Interviewer: The target is a DUF2750 domain-containing protein from Alteromonadaceae, possibly just one domain of it, and the binder is a nanobody.

Target sequence: MTNKNDVIAQSDPQSRYLFFMQSAVDHQEIWILNDSDGCVMFNTDDEDCVPVWPSQEHAQAWAVDEWQDCEAKSIELKVWLERWTRGLEGDELAVVVFPNIEQEGYVMDPEELDAALRKKMNKQQSR

Starting nanobody: QVQLVESGGGLVQPGRSLRLSCAASGYDISIFPSAWYRQAPGKQRELVASIFVARKPKYADSVKGRFTISRDNGKNTVYLQMNSLKPEDTAVYYCNVDEGEYWGQGTQVTVSS

Predicted structure:
Amino acid sequence: MTNKNDVIAQSDPQSRYLFFMQSAVDHQEIWILNDSDGCVMFNTDDEDCVPVWPSQEHAQAWAVDEWQDCEAKSIELKVWLERWTRGLEGDELAVVVFPNIEQEGYVMDPEELDAALRKKMNKQQSR
Amino acid sequence: QVQLVESGGGLVQPGRSLRLSCAASGYDISIFPSAWYRQAPGKQRELVASIFVARKPKYADSVKGRFTISRDNGKNTVYLQMNSLKPEDTAVYYCNVDEGEYWGQGTQVTVSS
Repeated sequence: MTNKNDVIAQSDPQSRYLFFMQSAVDHQEIWILNDSDGCVMFNTDDEDCVPVWPSQEHAQAWAVDEWQDCEAKSIELKVWLERWTRGLEGDELAVVVFPNIEQEGYVMDPEELDAALRKKMNKQQSR
Repeated sequence: QVQLVESGGGLVQPGRSLRLSCAASGYDISIFPSAWYRQAPGKQRELVASIFVARKPKYADSVKGRFTISRDNGKNTVYLQMNSLKPEDTAVYYCNVDEGEYWGQGTQVTVSS
């Protein structure tokens, strides 16, 4: 029997994106992978991306091989919206949402992710 | 309570090096922006170097190639390595975390023969 975390991690990029959006708003946090120097980044397409995950477990699963010294780190959603959106813009970084083992996922500009998160928060209140 | 404690300043001759440290407590520097500013007498405080998400630090033109900002997230500490110091680098250097939200008290750097 496959647990839900295993199933969603193997799903298509759109399903992982929607799961991430719901989880970030439900738990008011976003997960990254950190080392002693900074945030882990992936090269996807033609730009550097910061990967984000919906939970500690999903992020920590990436701390293997070359990233075995990295640690999953939570960022409060408030801190993300107030600091990380602008920080990522200033560093000219994109975000890859809930990447699969092949480092694939929705790649978004920080402003697009920020707007989507705010929209999701508003929708959660309206029903 | 957040505290930022700078150290490493002093009086040095031109061409020498200094390393400034900013030890943070009560705040996790690994998820917030960090910067060094300086203020010379009679001048406005200016950005010297900054670092945040990426390991792509930003520098004032006047210090590029001579100064290096870095951090050690395990020690919750930000550094400024200042090489090839010049008299025009004389200033009070301030550690800043969270885009102006938190400041250290400053450490004096004086470069004089």

Where do they meet?

Designer: At a site spanning the target's helical stretch from Val79 to Asp91, strand residues such as Lys73 and Ile75, and a loop including Asp35 to Met41. Nanobody numbering is sequential along the chain. All structures and binding effects here are calculated, not measured. Each mutant is compared with the template, the best design so far.

Interviewer: What does p.Asp28Pro do in CDR1?

Designer: It is predicted to bind worse. Asp28 forms a salt bridge with target Lys73, which uncharged proline only grazes. Contacts with target Ser36 and Asp37 also slip.

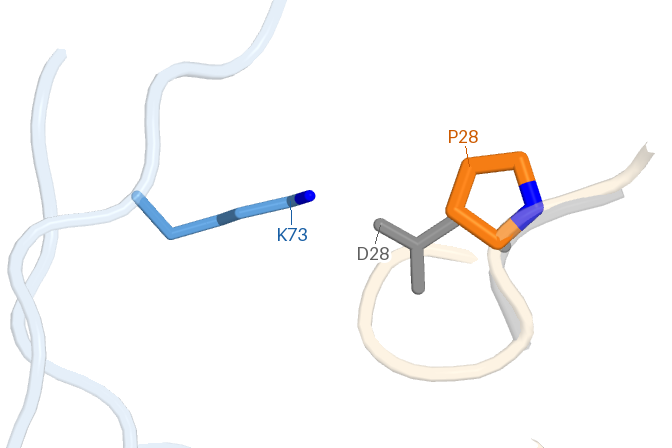
The p.Asp28Pro substitution beside Lys73, with the old side chain gray, the new one orange and target residues blue. These views use one predicted model apiece and draw its polar contacts as dashes; the discussion ignores those that don't recur across predictions.

Interviewer: And p.Val53Glu + p.Asp98Thr, in CDR2 and CDR3?

Designer: Predicted affinity falls sharply, and no reliable binding geometry emerges. Val53 normally rests against target Trp84, Leu88 and Leu93, while Asp98 pairs with target Arg83. Putting charge into a greasy patch and removing a salt bridge could each hurt.

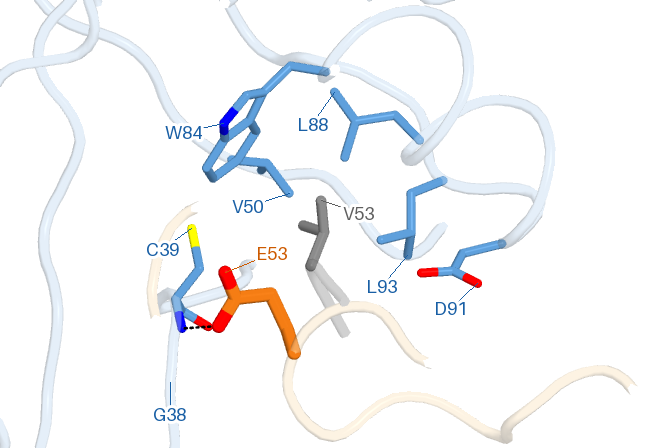
The p.Val53Glu substitution near target Trp84, Leu88 and Leu93.

Interviewer: How does p.Asp28Val fare?

Designer: It is expected to be a weaker binder. Valine hardly reaches target Lys73, and a new salt bridge from binder Arg55 to target Asp37 does not compensate. Both replacements of Asp28 lose the charge, suggesting that it matters.

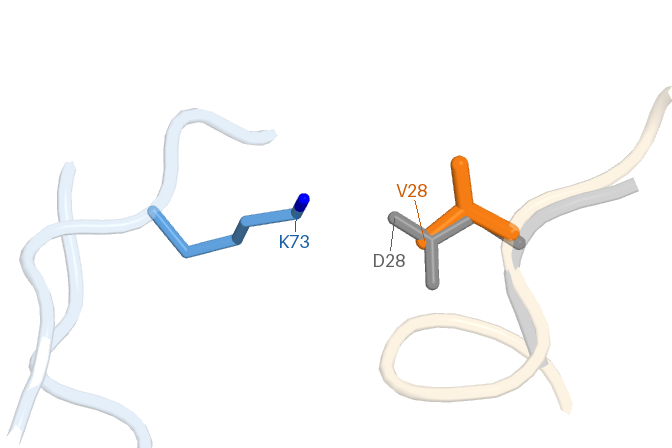
The p.Asp28Val substitution beside target Lys73.

Interviewer: What about p.Glu99Gln in CDR3?

Designer: Predicted affinity falls. The salt bridge with target Arg86 dwindles to a glancing contact, and binder Asn73 loses a hydrogen bond to target Ser36. Glutamine is about glutamate's size, so the missing charge is the likely cause.

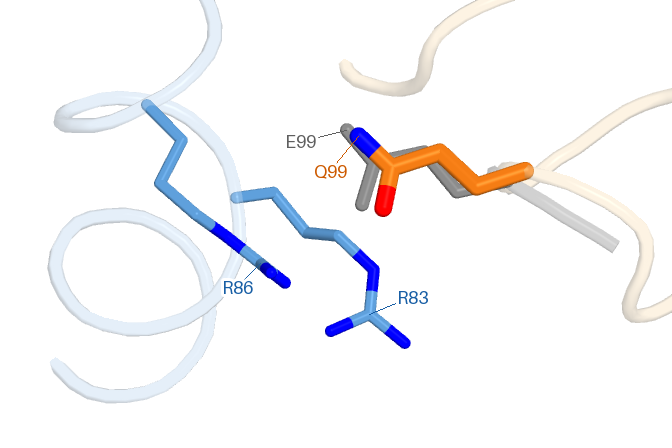
The p.Glu99Gln substitution with target Arg83 and Arg86.

Interviewer: And p.Asp98His?

Designer: This mutant is predicted to bind far worse, with no dependable placement on the target. Histidine is bulkier and usually neutral, probably a poor substitute for the aspartate that pairs with target Arg83.

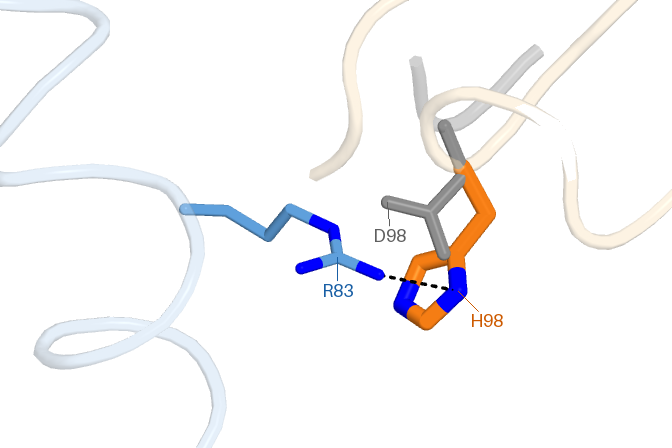
The p.Asp98His substitution beside target Arg83.

Interviewer: What happens with p.Val53Ser + p.Asp98Gln?

Designer: It is expected to be a much weaker binder, and its orientation is uncertain. Serine offers target Trp84 and the nearby leucines little nonpolar surface, and glutamine cannot form a salt bridge with Arg83. Their separate effects are unknown.

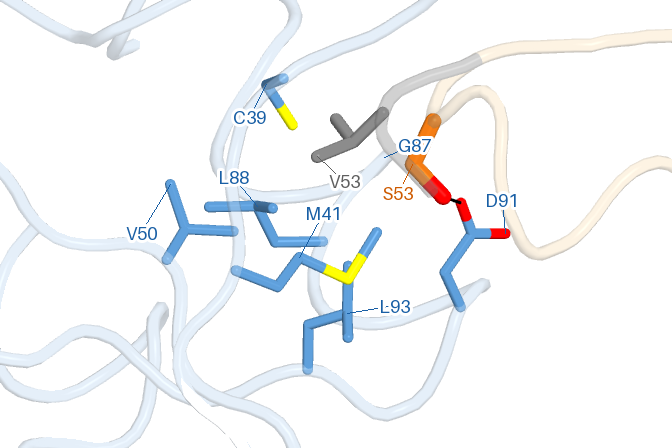
The p.Val53Ser substitution near target Met41, Leu88 and Leu93.

Interviewer: And p.Asp98Gln + p.Glu99Gln?

Designer: Predicted affinity falls steeply, again without a trustworthy arrangement. The charges facing target Arg83 and Arg86 both disappear. The loss exceeds that from p.Glu99Gln alone, suggesting that Asp98 contributes too.

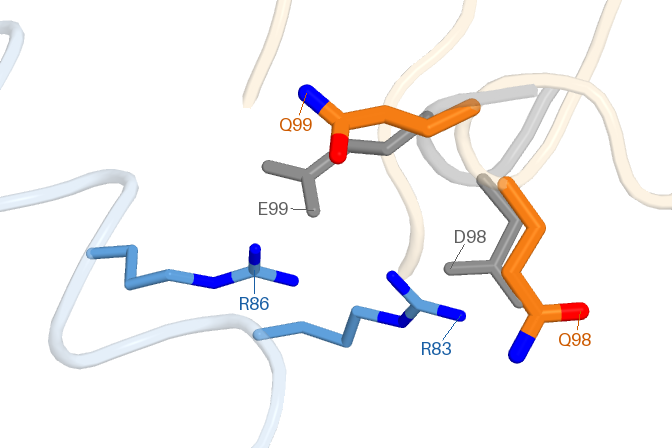
The p.Asp98Gln + p.Glu99Gln substitutions with target Arg83 and Arg86.

Interviewer: How about p.Val53Ile?

Designer: It is predicted to bind better and becomes the template. Isoleucine keeps valine's contacts with target Trp84, Leu88 and Leu93 and also reaches Gly87, although binder Arg55 leaves target Asp37. The extra carbon probably fills the hydrophobic patch more fully.

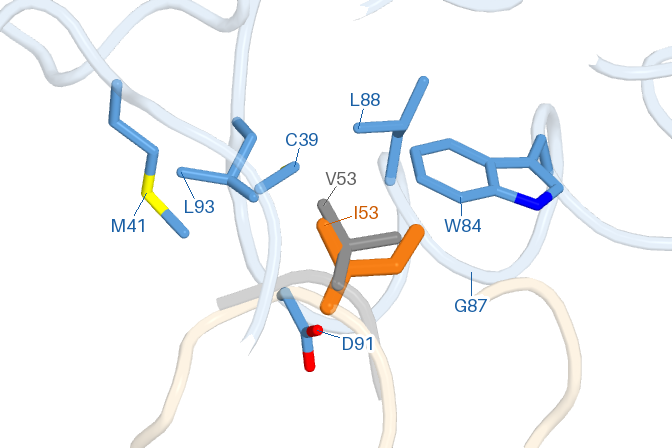
The p.Val53Ile substitution among target Trp84, Gly87, Leu88 and Leu93.

Interviewer: What does p.Asp98Leu do to that template?

Designer: Predicted affinity falls. Leucine lies against target Arg83, but nonpolar contact apparently cannot replace the salt bridge. Binder Arg55 also loses a hydrogen bond to the backbone of target Gly38.

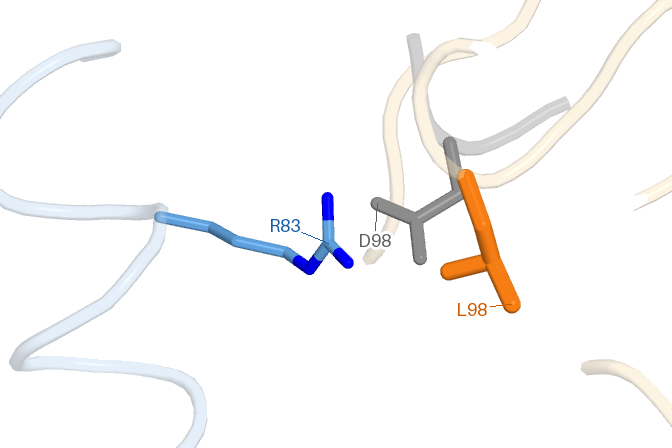
The p.Asp98Leu substitution beside target Arg83.

Interviewer: And p.Phe32Leu in CDR1?

Designer: Predicted affinity is essentially unchanged, so the template stays. Phenylalanine leans on target Val79 and Arg83, whereas the smaller leucine only brushes them. Those contacts seem to contribute little.

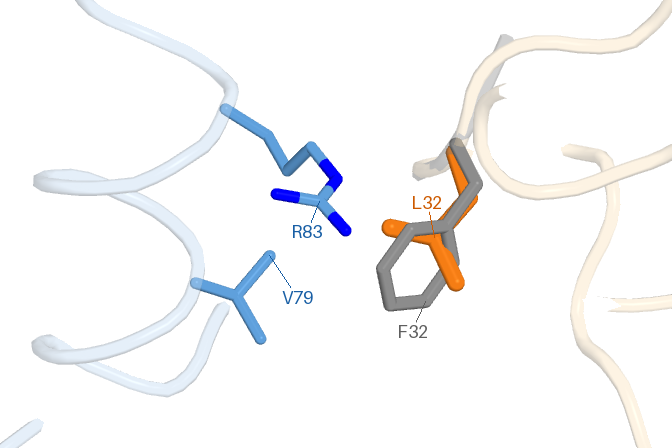
The p.Phe32Leu substitution with target Val79 and Arg83.

Interviewer: What about p.Ile53Pro?

Designer: It is expected to be a far weaker binder. Proline keeps target Trp84 and gains a backbone hydrogen bond with Cys39, but loses Gly87, Leu88 and Leu93. Binder Ala54 and Arg55 lose hydrogen bonds to target Asp91 and Gly38. The rigid ring probably reshapes CDR2 and covers the patch poorly.

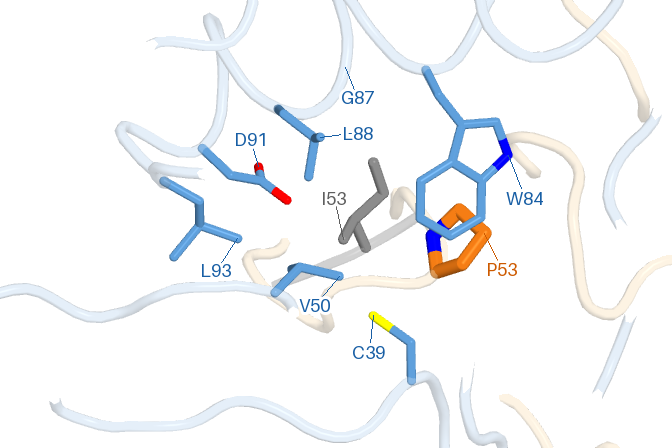
The p.Ile53Pro substitution near target Cys39, Trp84 and Leu88.

Interviewer: And p.Pro33Arg in CDR1?

Designer: Predicted affinity rises, making this the template. Proline has no consistent partner, while arginine forms a salt bridge with target Asp91. Binder Lys56 gains another with target Asp48. These pairings plausibly outweigh the losses, which include binder Ala54's backbone hydrogen bond to Asp91.

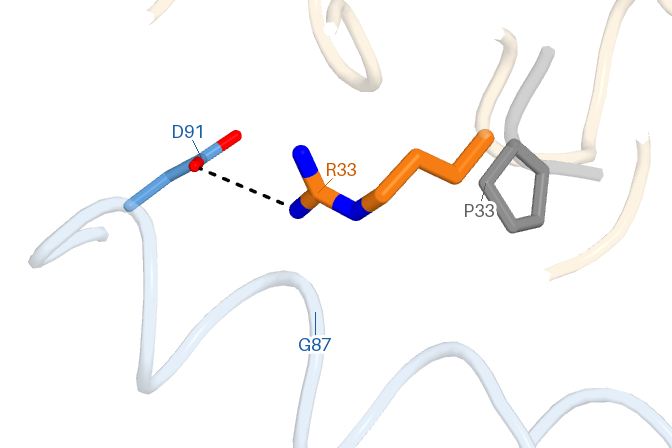
The p.Pro33Arg substitution with target Gly87 and Asp91.

Interviewer: How does p.Arg55Asn + p.Glu101Lys fare, in CDR2 and CDR3?

Designer: It is predicted to bind better, and both substitutions enter the template. Arg55's salt bridge with target Asp35 goes, as does Glu101's faint contact with target Arg83, and neither new residue has a lasting partner. Binder Ile53 gains a backbone hydrogen bond with target Cys39 but leaves Met41 and Leu93, while Ala54 moves from Asp37 to Met41. These contacts do not clearly explain the gain, and neither substitution can be credited alone.

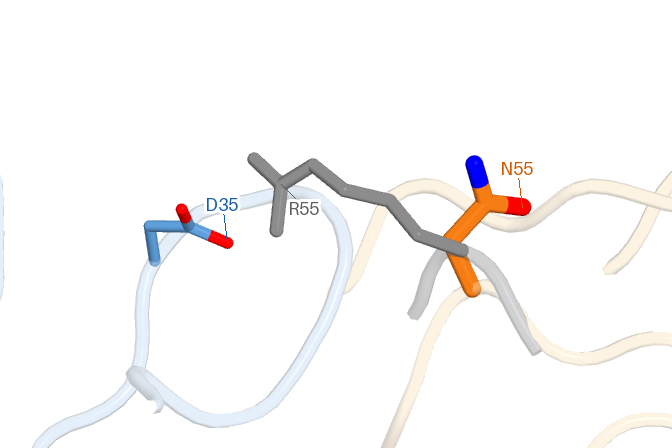
The p.Arg55Asn substitution beside target Asp35.

Interviewer: What does p.Phe52Leu do in CDR2?

Designer: Predicted affinity falls sharply. Phenylalanine spans target Trp84, Gly87 and Leu88, and leucine keeps only Trp84 of these. The backbone hydrogen bond with target Cys39 passes from Ile53 to Leu52, and binder Ile31 loses its nonpolar contact with Trp84. The broad ring probably helps seat the loops.

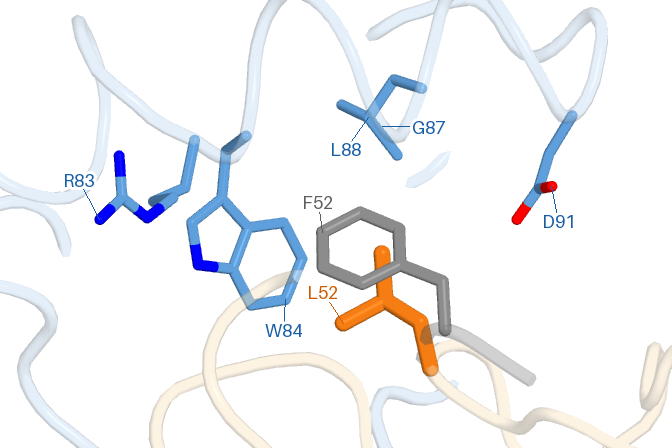
The p.Phe52Leu substitution near target Trp84, Gly87 and Leu88.

Interviewer: And p.Asp98Glu?

Designer: It is predicted to bind much worse, even though the salt bridge with target Arg83 survives. Binder Ile31 loses close contact with target Lys73 and Trp84, and Phe32 with Val79, despite gains in CDR2. The longer side chain may shift the nanobody, so charge alone seems insufficient.

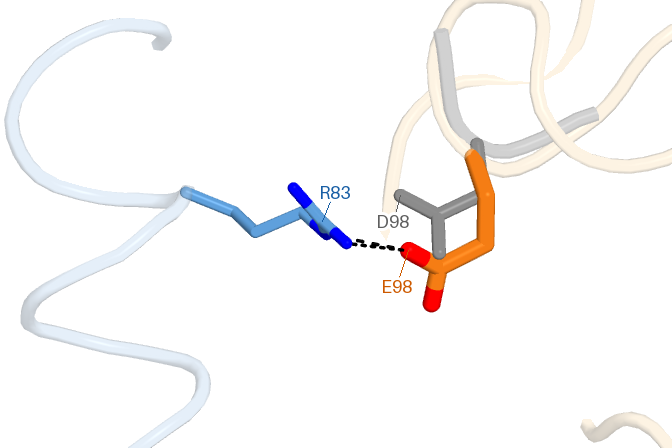
The p.Asp98Glu substitution beside target Arg83.

Interviewer: What about p.Ile31Glu in CDR1?

Designer: It is expected to be a much weaker binder. Glutamate still touches target Lys73 and Ile75, keeps the backbone hydrogen bond to Trp84 and adds a salt bridge with Lys73. However, isoleucine's nonpolar contact with Trp84 disappears, binder Ser30 loses its hydrogen bond to target Asn34, and binder Lys101 comes near the like-charged Arg83. A carboxylate probably suits this largely hydrophobic spot poorly.

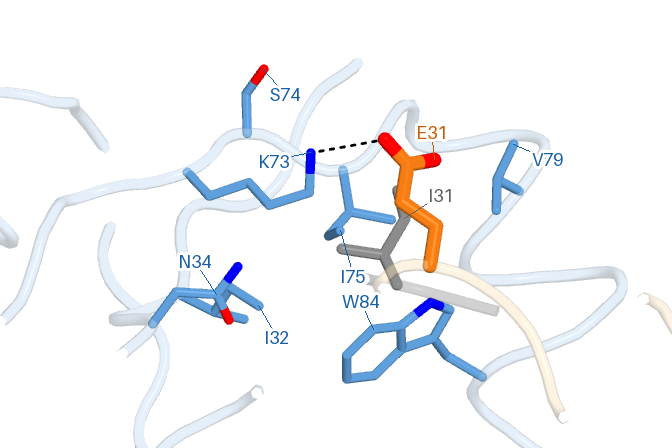
The p.Ile31Glu substitution among target Lys73, Ile75 and Trp84.

Interviewer: Which design is best overall?

Designer: The one carrying p.Pro33Arg + p.Val53Ile + p.Arg55Asn + p.Glu101Lys. It is predicted to bind far better than the starting nanobody, and its interface is modelled with confidence.

Final sequence: QVQLVESGGGLVQPGRSLRLSCAASGYDISIFRSAWYRQAPGKQRELVASIFIANKPKYADSVKGRFTISRDNGKNTVYLQMNSLKPEDTAVYYCNVDEGKYWGQGTQVTVSS

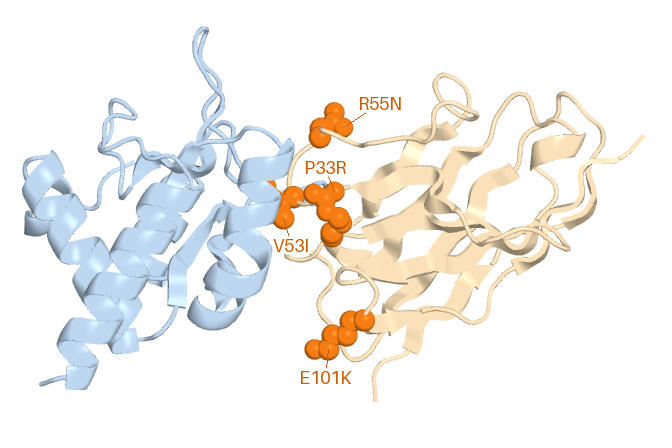
The final complex, with the target pale blue, the binder pale orange and side chains that differ from the start as orange spheres.

Interviewer: So what does this target want from a binder?

Designer: The predictions favor a hydrophobic center around target Trp84, with isoleucine at binder position 31, phenylalanine at 52 and isoleucine at 53. Around it they favor matched charges: binder Asp28 for target Lys73, Asp98 for Arg83, Glu99 for Arg86, and Arg33 for Asp91. Binder Lys56 and Lys58 also pair with target Asp48 and Asp91 in the final model, though neither is varied. Position 32 tolerates leucine, and Asn55 and Lys101 are supported only together.

The predictions disfavor removing the negative charge at 28, 98 or 99, lengthening Asp98, placing glutamate at 31, swapping the ring at 52 for leucine, or putting proline at 53. Polar residues at 53 look doubtful too, but appear only alongside substitutions at 98. An added salt bridge seems most useful where it leaves the hydrophobic center largely intact.